# Side-chain replacements in a minibinder against an archaeal ASCH domain-containing protein

Target, an archaeal ASCH domain-containing protein: MERINFDSEFVERIINGEKITTVRRGIKSYPVGRIVELTANGERFALAKVKKVVVKRVRELTDEDAIRDGFKSREELISALKRIYGDIRDDEFVTVVHFEVVK

Starting minibinder: QEDFFLDESLQEQVVYYYNLVVAKRDEEGNIVLTYETLMLIFKELLKRAKKEGDKKAAKKVRRQIKVLKKKMQ

Structure prediction before any mutation:
């Protein structure tokens, strides 16, 4: 079973339904239609179905993308990406993974 | 948990060939990837690299196809 790892700061947002996507640097692929383990600090905290995998440039991220990702605005999402990935540029590709936590 | 990493040139080519081969977008206009569509794109990229005699590009793409095949099993 494939895994998606998160910083522990995001666990609560995922469990309570505030965060239903994750934004990853680069073009990556995930098993659409399959169940994956959601992990933090090496431990599973949920199971989720991968719903859709989207590729876009950082500059194409929207407020809607940010809200799905558990942030209040595009600006907050971009700030989080820069904190996590450092010098991420507007023209870089990101992968937006849409997932649904399994009850 | 090995994820594959595409350098920036290869990522641009993936998007370029996505637009040519798959040409599908979601309701918000986004590129949507699956393992199957990515495999189609990689096979086209490999075909192009061989035609151009670009052995370095072909090697990179073959490595990515191998990783993706493992994920699809």
């Amino acid at each position: 079973m494939e895994r998606i790892n998160f910083d522990s700061e995001f666990v609560e947002r995922i469990i309570n339904g505030e965060k239903i996507t994750t934004v990853r640097r680069g073009i990556k692929s995930y098993p659409v239609g399959r169940i994956v383990e959601l992990t933090a600090n090496g431990e599973r905290f949920a199971l989720a179905k991968v719903k859709k995998v989207v590729v876009k440039r950082v500059r194409e991220l929207t407020d809607e993308d940010a809200i799905r990702d558990g942030f209040k605005s595009r600006e907050e999402l971009i700030s989080a990406l820069k904190r996590i990935y450092g010098d991420i540029r507007d023209d870089e590709f990101v992968t937006v993974v849409h997932f649904e936590v399994v009850k | 948990q090995e994820d594959f990493f595409l350098d920036e040139s290869l990522q641009e080519q993936v998007v370029y060939y996505y637009n040519l081969v798959v040409a599908k977008r979601d309701e918000e206009g986004n590129i949507v990837l699956t393992y199957e569509t990515l495999m189609l794109i990689f096979k086209e990229l490999l075909k192009r690299a061989k035609k151009e005699g670009d052995k370095k590009a072909a090697k990179k793409v073959r490595r990515q196809i191998k990783v993706l095949k493992k994920k699809m099993q």

All structures and binding outcomes here are computed predictions, not measurements.

## 1. Q1E and Q11A

In the starting design, the first reference, binder Gln1 touched target Arg3. Gln11, in helix 1, contacted target Gly26, Ile27 and Phe93 and hydrogen-bonded to the Ile27 backbone. Predicted affinity decreased sharply. Glu1 only grazed Arg3, while Ala11 lost Gly26 and the hydrogen bond. Either replacement could have been responsible.

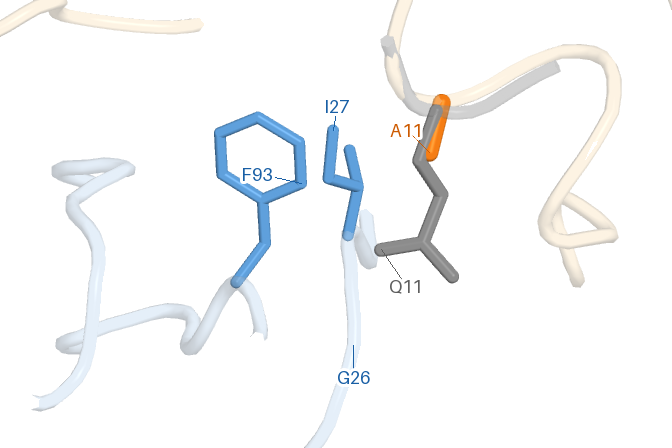
Q11A beside target Gly26, Ile27 and Phe93, with the old side chain gray, the new one orange and target residues blue. Dashes in these pictures mark polar contacts in a single prediction; the text counts only contacts that most of the models share.

## 2. Q11E and Y35T

Besides Gln11, this mutant replaced Tyr35 in binder helix 2, which hydrogen-bonded to target Glu2 and lay against Ser29, Tyr30 and Pro31. The pair was predicted to impair binding severely. Thr35 made only a hydrogen bond to Ser29. Glu11 lost the Ile27 backbone bond, plausibly because a carboxylate lacks glutamine's donor group.

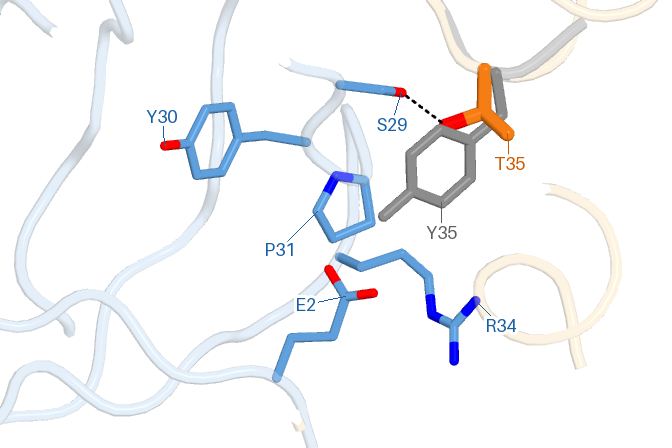
Y35T with target Glu2, Ser29, Tyr30, Pro31 and Arg34.

## 3. Y35N

Here the binder's Tyr35, spanning target Glu2 and the Ser29–Pro31 loop, was replaced alone. Predicted affinity decreased. Asn35 hydrogen-bonded to Ser29 but could not cover the loop. Binder Gln11 also lost its hydrogen bond, and Glu8 its salt bridge to target Arg89, so the cost may not have been purely local.

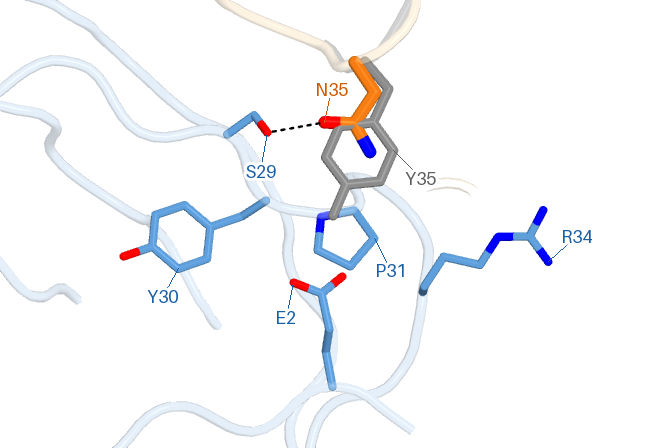
Y35N with target Glu2, Ser29, Tyr30, Pro31 and Arg34.

## 4. N30E

Binder loop residue Asn30 rested against target Val54 and hydrogen-bonded to Lys56. Glutamate was predicted to impair binding. It kept Val54 and formed a salt bridge with Lys56, which apparently did not offset the renewed loss of the binder's Glu8 and Gln11 bonds.

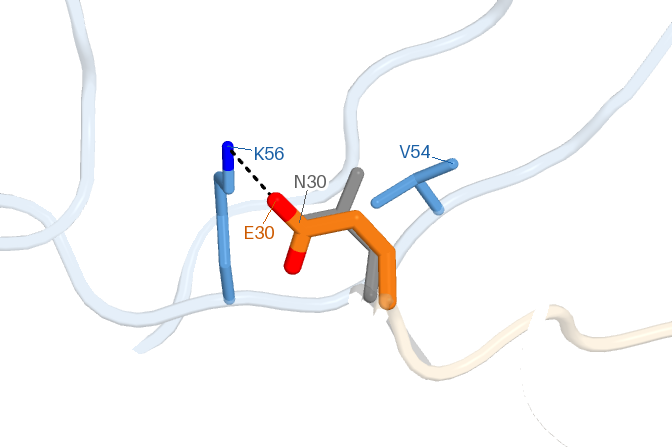
N30E with target Val54 and Lys56.

## 5. I31F and M72W

Binder Ile31 met target Val55 through both backbone and side chain, while Met72, in helix 3, just brushed target Arg34. A large decrease in predicted affinity followed. Phe31 preserved the Val55 contacts, and Trp72 reached target Ser29, Tyr30 and Pro31. The added bulk may have shifted the binder, whose Glu8 and Gln11 bonds disappeared.

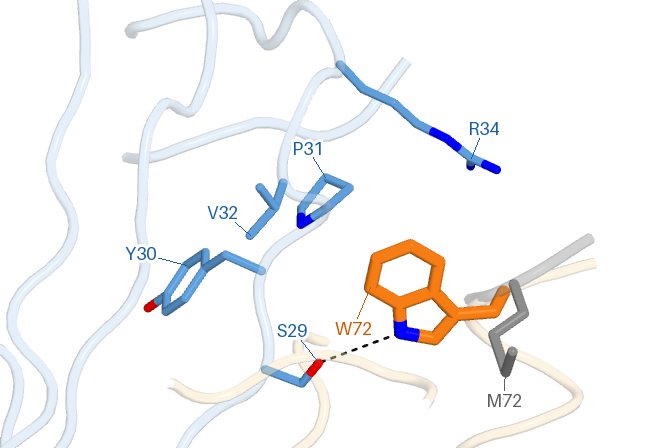
M72W with target Ser29, Tyr30, Pro31, Val32 and Arg34.

## 6. L33F and Y35D

Binder Leu33 paired its backbone with target Val53 and touched Val55; Tyr35 covered the target's Ser29–Pro31 loop. Predicted affinity decreased steeply. Phe33 kept leucine's contacts and added target Ile27, but Asp35 made only a Ser29 hydrogen bond. Trading a ring for a charge was a possible cause, though not an isolated one.

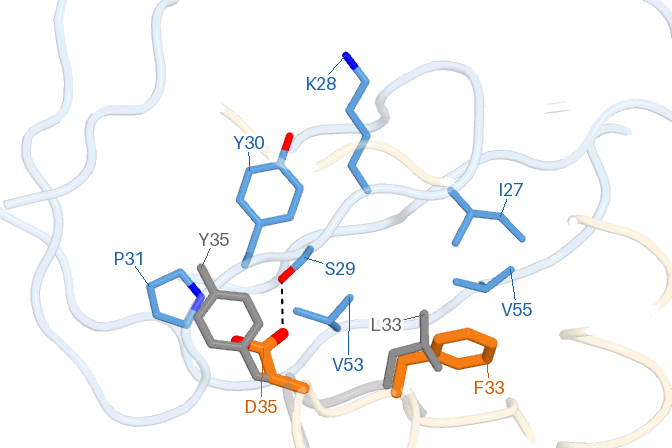
L33F and Y35D with target Ile27 through Pro31, Val53 and Val55.

## 7. N30S and Y35N

Binder Asn30, beside target Val54 and Lys56, was replaced along with the loop-covering Tyr35. This mutant was predicted to impair binding. Ser30 reproduced asparagine's contacts, and Asn35 bonded only to target Ser29. The result resembled Y35N alone, suggesting that serine changed little.

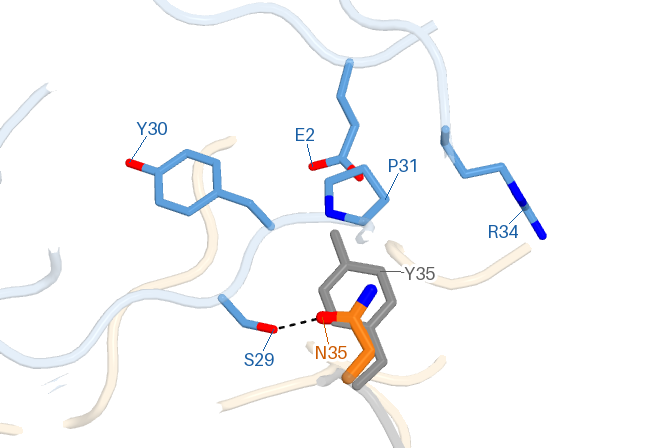
Y35N with target Glu2, Ser29, Tyr30, Pro31 and Arg34.

## 8. D26N

Asp26, in a binder loop, formed a salt bridge with target Lys52. With asparagine, predicted affinity decreased greatly. Asn26 lost the bridge and merely skimmed target Val54. Because the side chains are similar in size, charge probably mattered, although the binder's Glu8 and Gln11 bonds were lost too.

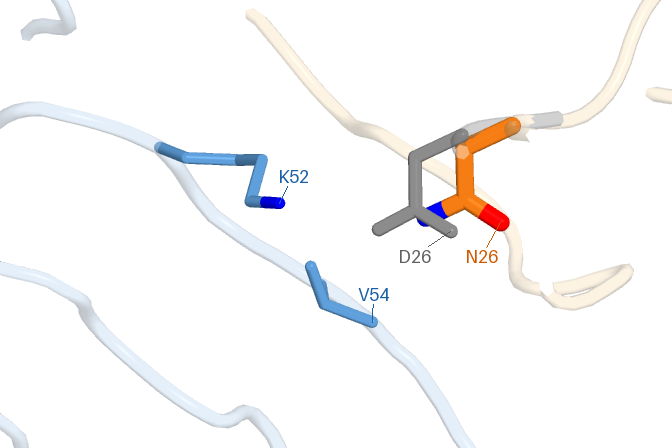
D26N with target Lys52 and Val54.

## 9. Q11R

Binder Gln11, bonded to the target's Ile27 backbone, was now replaced alone. Arginine was predicted to impair binding strongly. Like alanine and glutamate, it still touched target Ile27 and Phe93 but lost Gly26 and the hydrogen bond. The site seemed to need a neutral amide of glutamine's length.

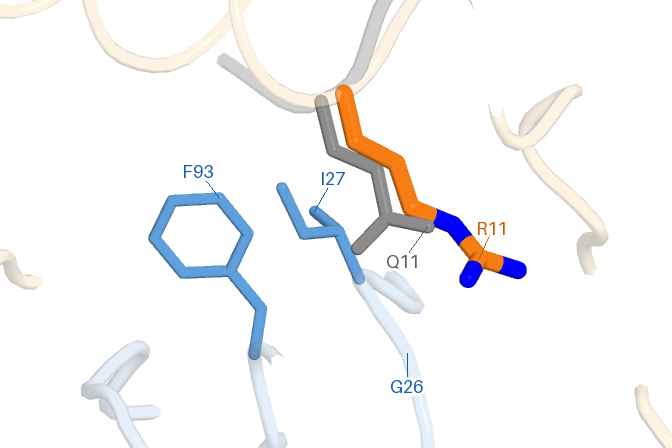
Q11R with target Gly26, Ile27 and Phe93.

## 10. D26E

This replacement lengthened binder Asp26, the partner of target Lys52, while preserving its charge. Predicted affinity decreased markedly. Glu26 found no lasting partner, and the binder's Glu8 and Gln11 bonds again vanished. Together with D26N, this suggested that the bridge required both negative charge and a short reach.

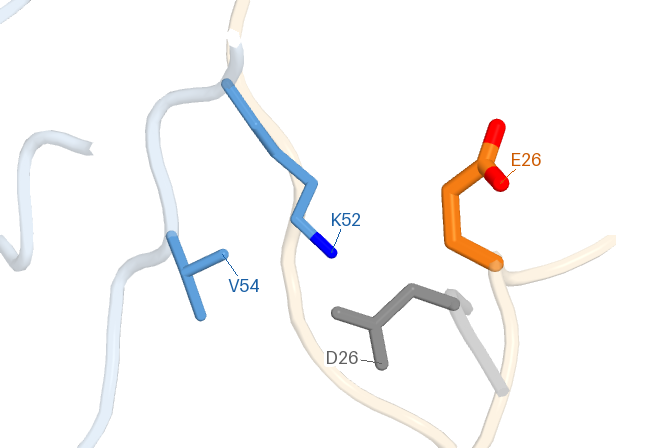
D26E with target Lys52 and Val54.

## 11. L6I and Y35E

Binder Leu6 leaned on target Ile27, and Tyr35 bonded to target Glu2. The combination was predicted to impair binding greatly. Ile6 kept its contact and added a backbone hydrogen bond to Ile27. Glu35 touched target Pro31 and bridged to Arg34, but also approached Glu2, where repulsion may have contributed.

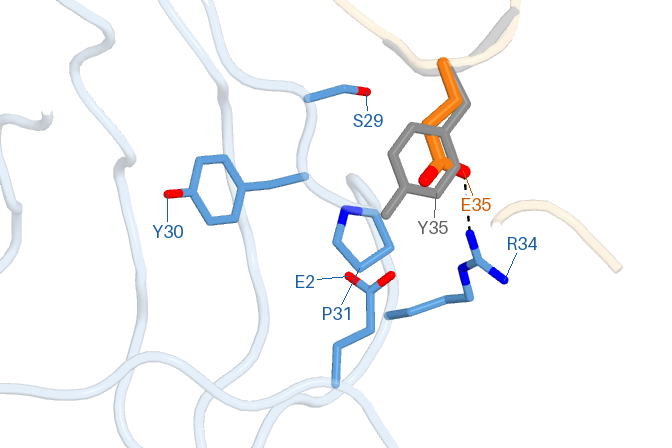
Y35E with target Glu2, Ser29, Tyr30, Pro31 and Arg34.

## 12. F4L and K71W

Binder Phe4 touched target Ser29. Lys71, in helix 3, formed a salt bridge with target Glu2 and a backbone hydrogen bond to Arg34. Predicted affinity decreased. Leu4 made only glancing contacts, and Trp71 retained the backbone bond without the bridge. Either loss might have mattered.

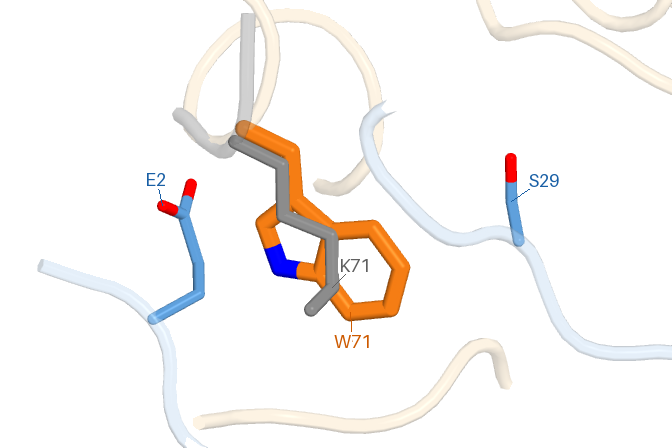
K71W with target Glu2 and Ser29.

## 13. S9E and I41V

Neither Ser9 in binder helix 1 nor Ile41 in helix 2 had persistent contact with the target. Predicted affinity increased, and this mutant became the reference. The new residues also stayed off the interface, while binder Phe4 gained target Lys28 and binder Val32 lost target Lys52. These contacts did not explain the gain, and neither replacement could be credited separately.

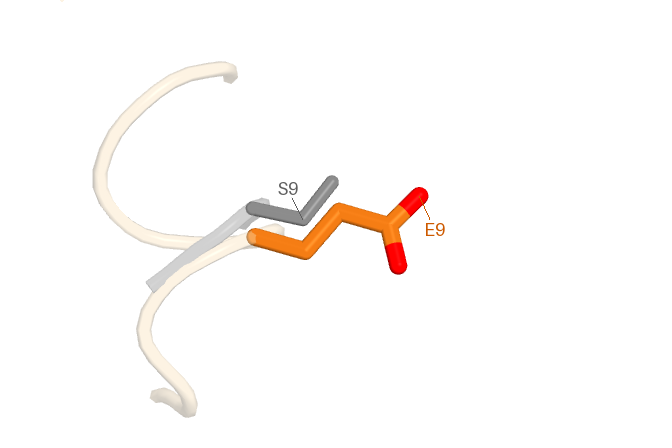
S9E, with no target residue close enough to be drawn.

## 14. K71Y

Binder Lys71, the partner of target Glu2 and Arg34, was replaced alone in the new reference. The predicted impairment of binding was large. Tyr71 scarcely reached either residue. Like tryptophan, it could not form the Glu2 salt bridge, pointing to a need for positive charge.

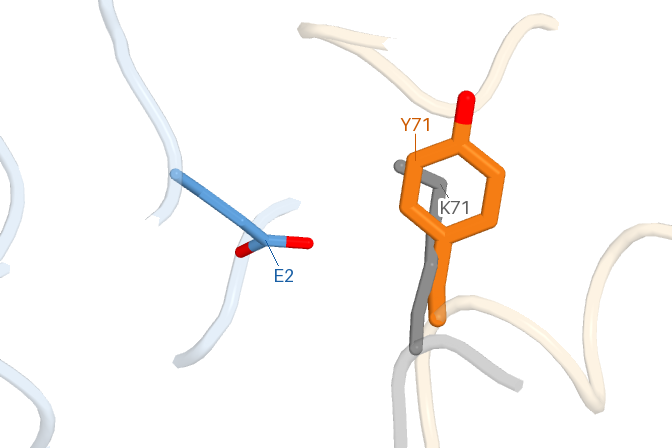
K71Y with target Glu2.

## 15. E12M and L33E

Binder Glu12 bridged to target Arg57 and touched Phe93; Leu33 lay along target Val53 and Val55. Together the replacements were predicted to impair binding. Met12 lost the bridge and most contact with Phe93. Glu33 kept the backbone pairing but put a charge against the valines. Both changes were plausible costs.

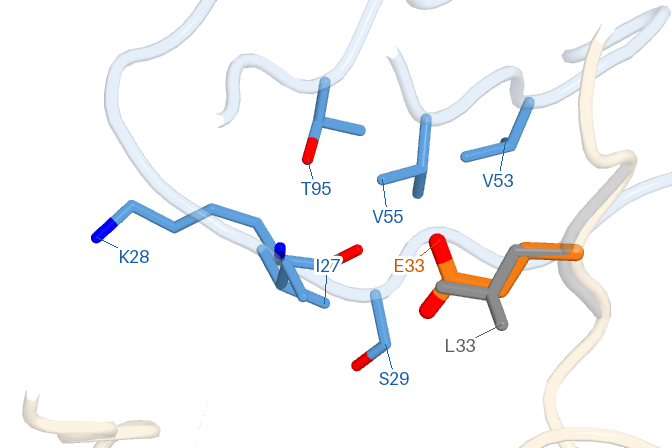
L33E with target Ile27, Lys28, Ser29, Val53, Val55 and Thr95.

## 16. F4L

In the reference, binder Phe4 rested against target Lys28 and Ser29. Leucine increased predicted affinity and was carried forward with S9E and I41V. Leu4 only brushed Ser29, so added contact could not explain the gain. The result implicated K71W in mutant 12, although the backgrounds differed.

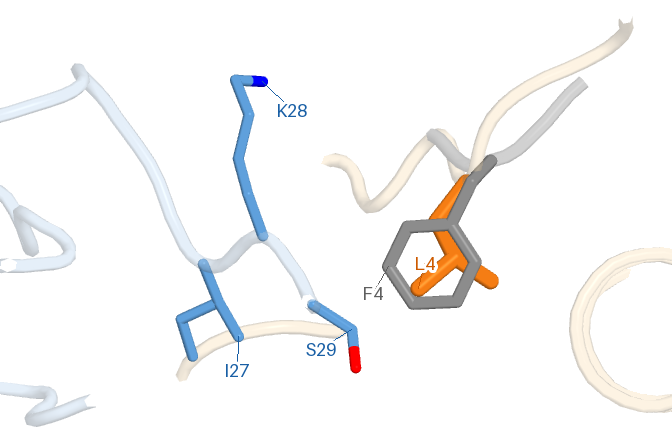
F4L with target Ile27, Lys28 and Ser29.

## 17. E8L

Binder Glu8 bridged to target Arg89 but also sat near the like-charged Glu92. Predicted affinity was essentially unchanged, and the reference was retained. Leu8 made no lasting contact. Attraction and repulsion may have roughly cancelled, suggesting that loss of this bridge explained little in earlier mutants.

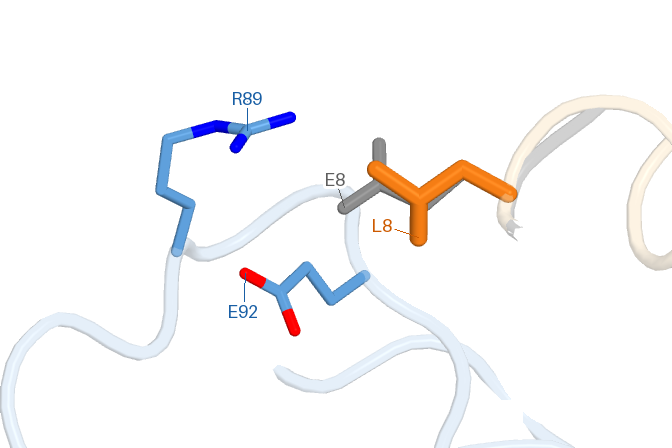
E8L with target Arg89 and Glu92.

## 18. Q13K and Y35N

Binder Gln13 lay off the interface, whereas Tyr35 still contacted target Glu2 and the Ser29–Pro31 loop. Predicted affinity stayed about level, so neither replacement was kept. Lys13 found no partner and Asn35 only skimmed the loop, but binder Leu4 and Lys71 gained contacts with target Ser29. These may have compensated, making the cost of losing tyrosine dependent on context.

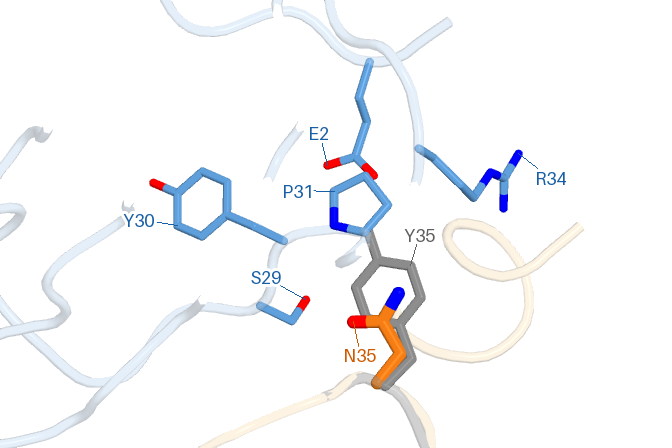
Y35N with target Glu2, Ser29, Tyr30, Pro31 and Arg34.

## The final design and what the target favors

Mutant 16 was the best design, with F4L, S9E and I41V giving higher predicted affinity than the start and a confidently modeled interface.

Final sequence: QEDLFLDEELQEQVVYYYNLVVAKRDEEGNIVLTYETLMLVFKELLKRAKKEGDKKAAKKVRRQIKVLKKKMQ

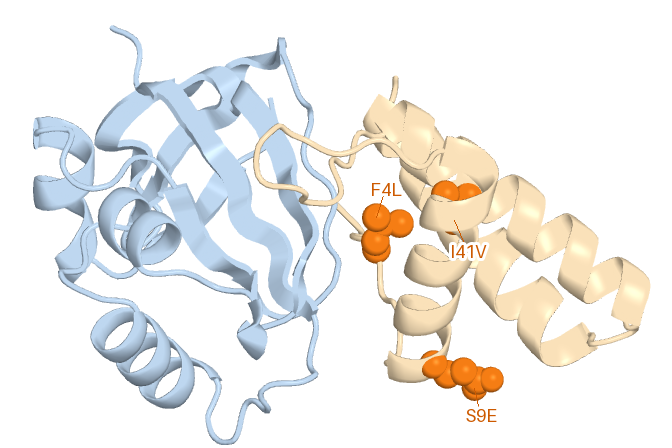
The final complex, with the target pale blue, the binder pale orange and side chains that differ from the start as orange spheres.

The predictions most clearly favored three binder residues: glutamine at 11 for the target's Ile27 backbone, aspartate at 26 for target Lys52, and lysine at 71 for target Glu2. Tyrosine at 35 was generally preferred over the target's Ser29–Pro31 loop, asparagine outdid glutamate at 30, and leucine outdid phenylalanine at 4. Position 8 tolerated losing its charge.

The modeled interface also rested on features never tested singly. Binder Ile31 and Leu33 paired their backbones with target Val55 and Val53. Nonpolar binder residues Leu6, Val14 and Val15 covered target Ile27 and Phe93, while binder Glu12 and Glu28 bridged to target Arg57 and Arg68.

The predictions argued against neutralizing or lengthening binder Asp26, putting a charge at 11 or an aromatic ring at 71, and, less conclusively, placing an acid at 35. Preserving well-matched polar contacts was favored over adding new ones.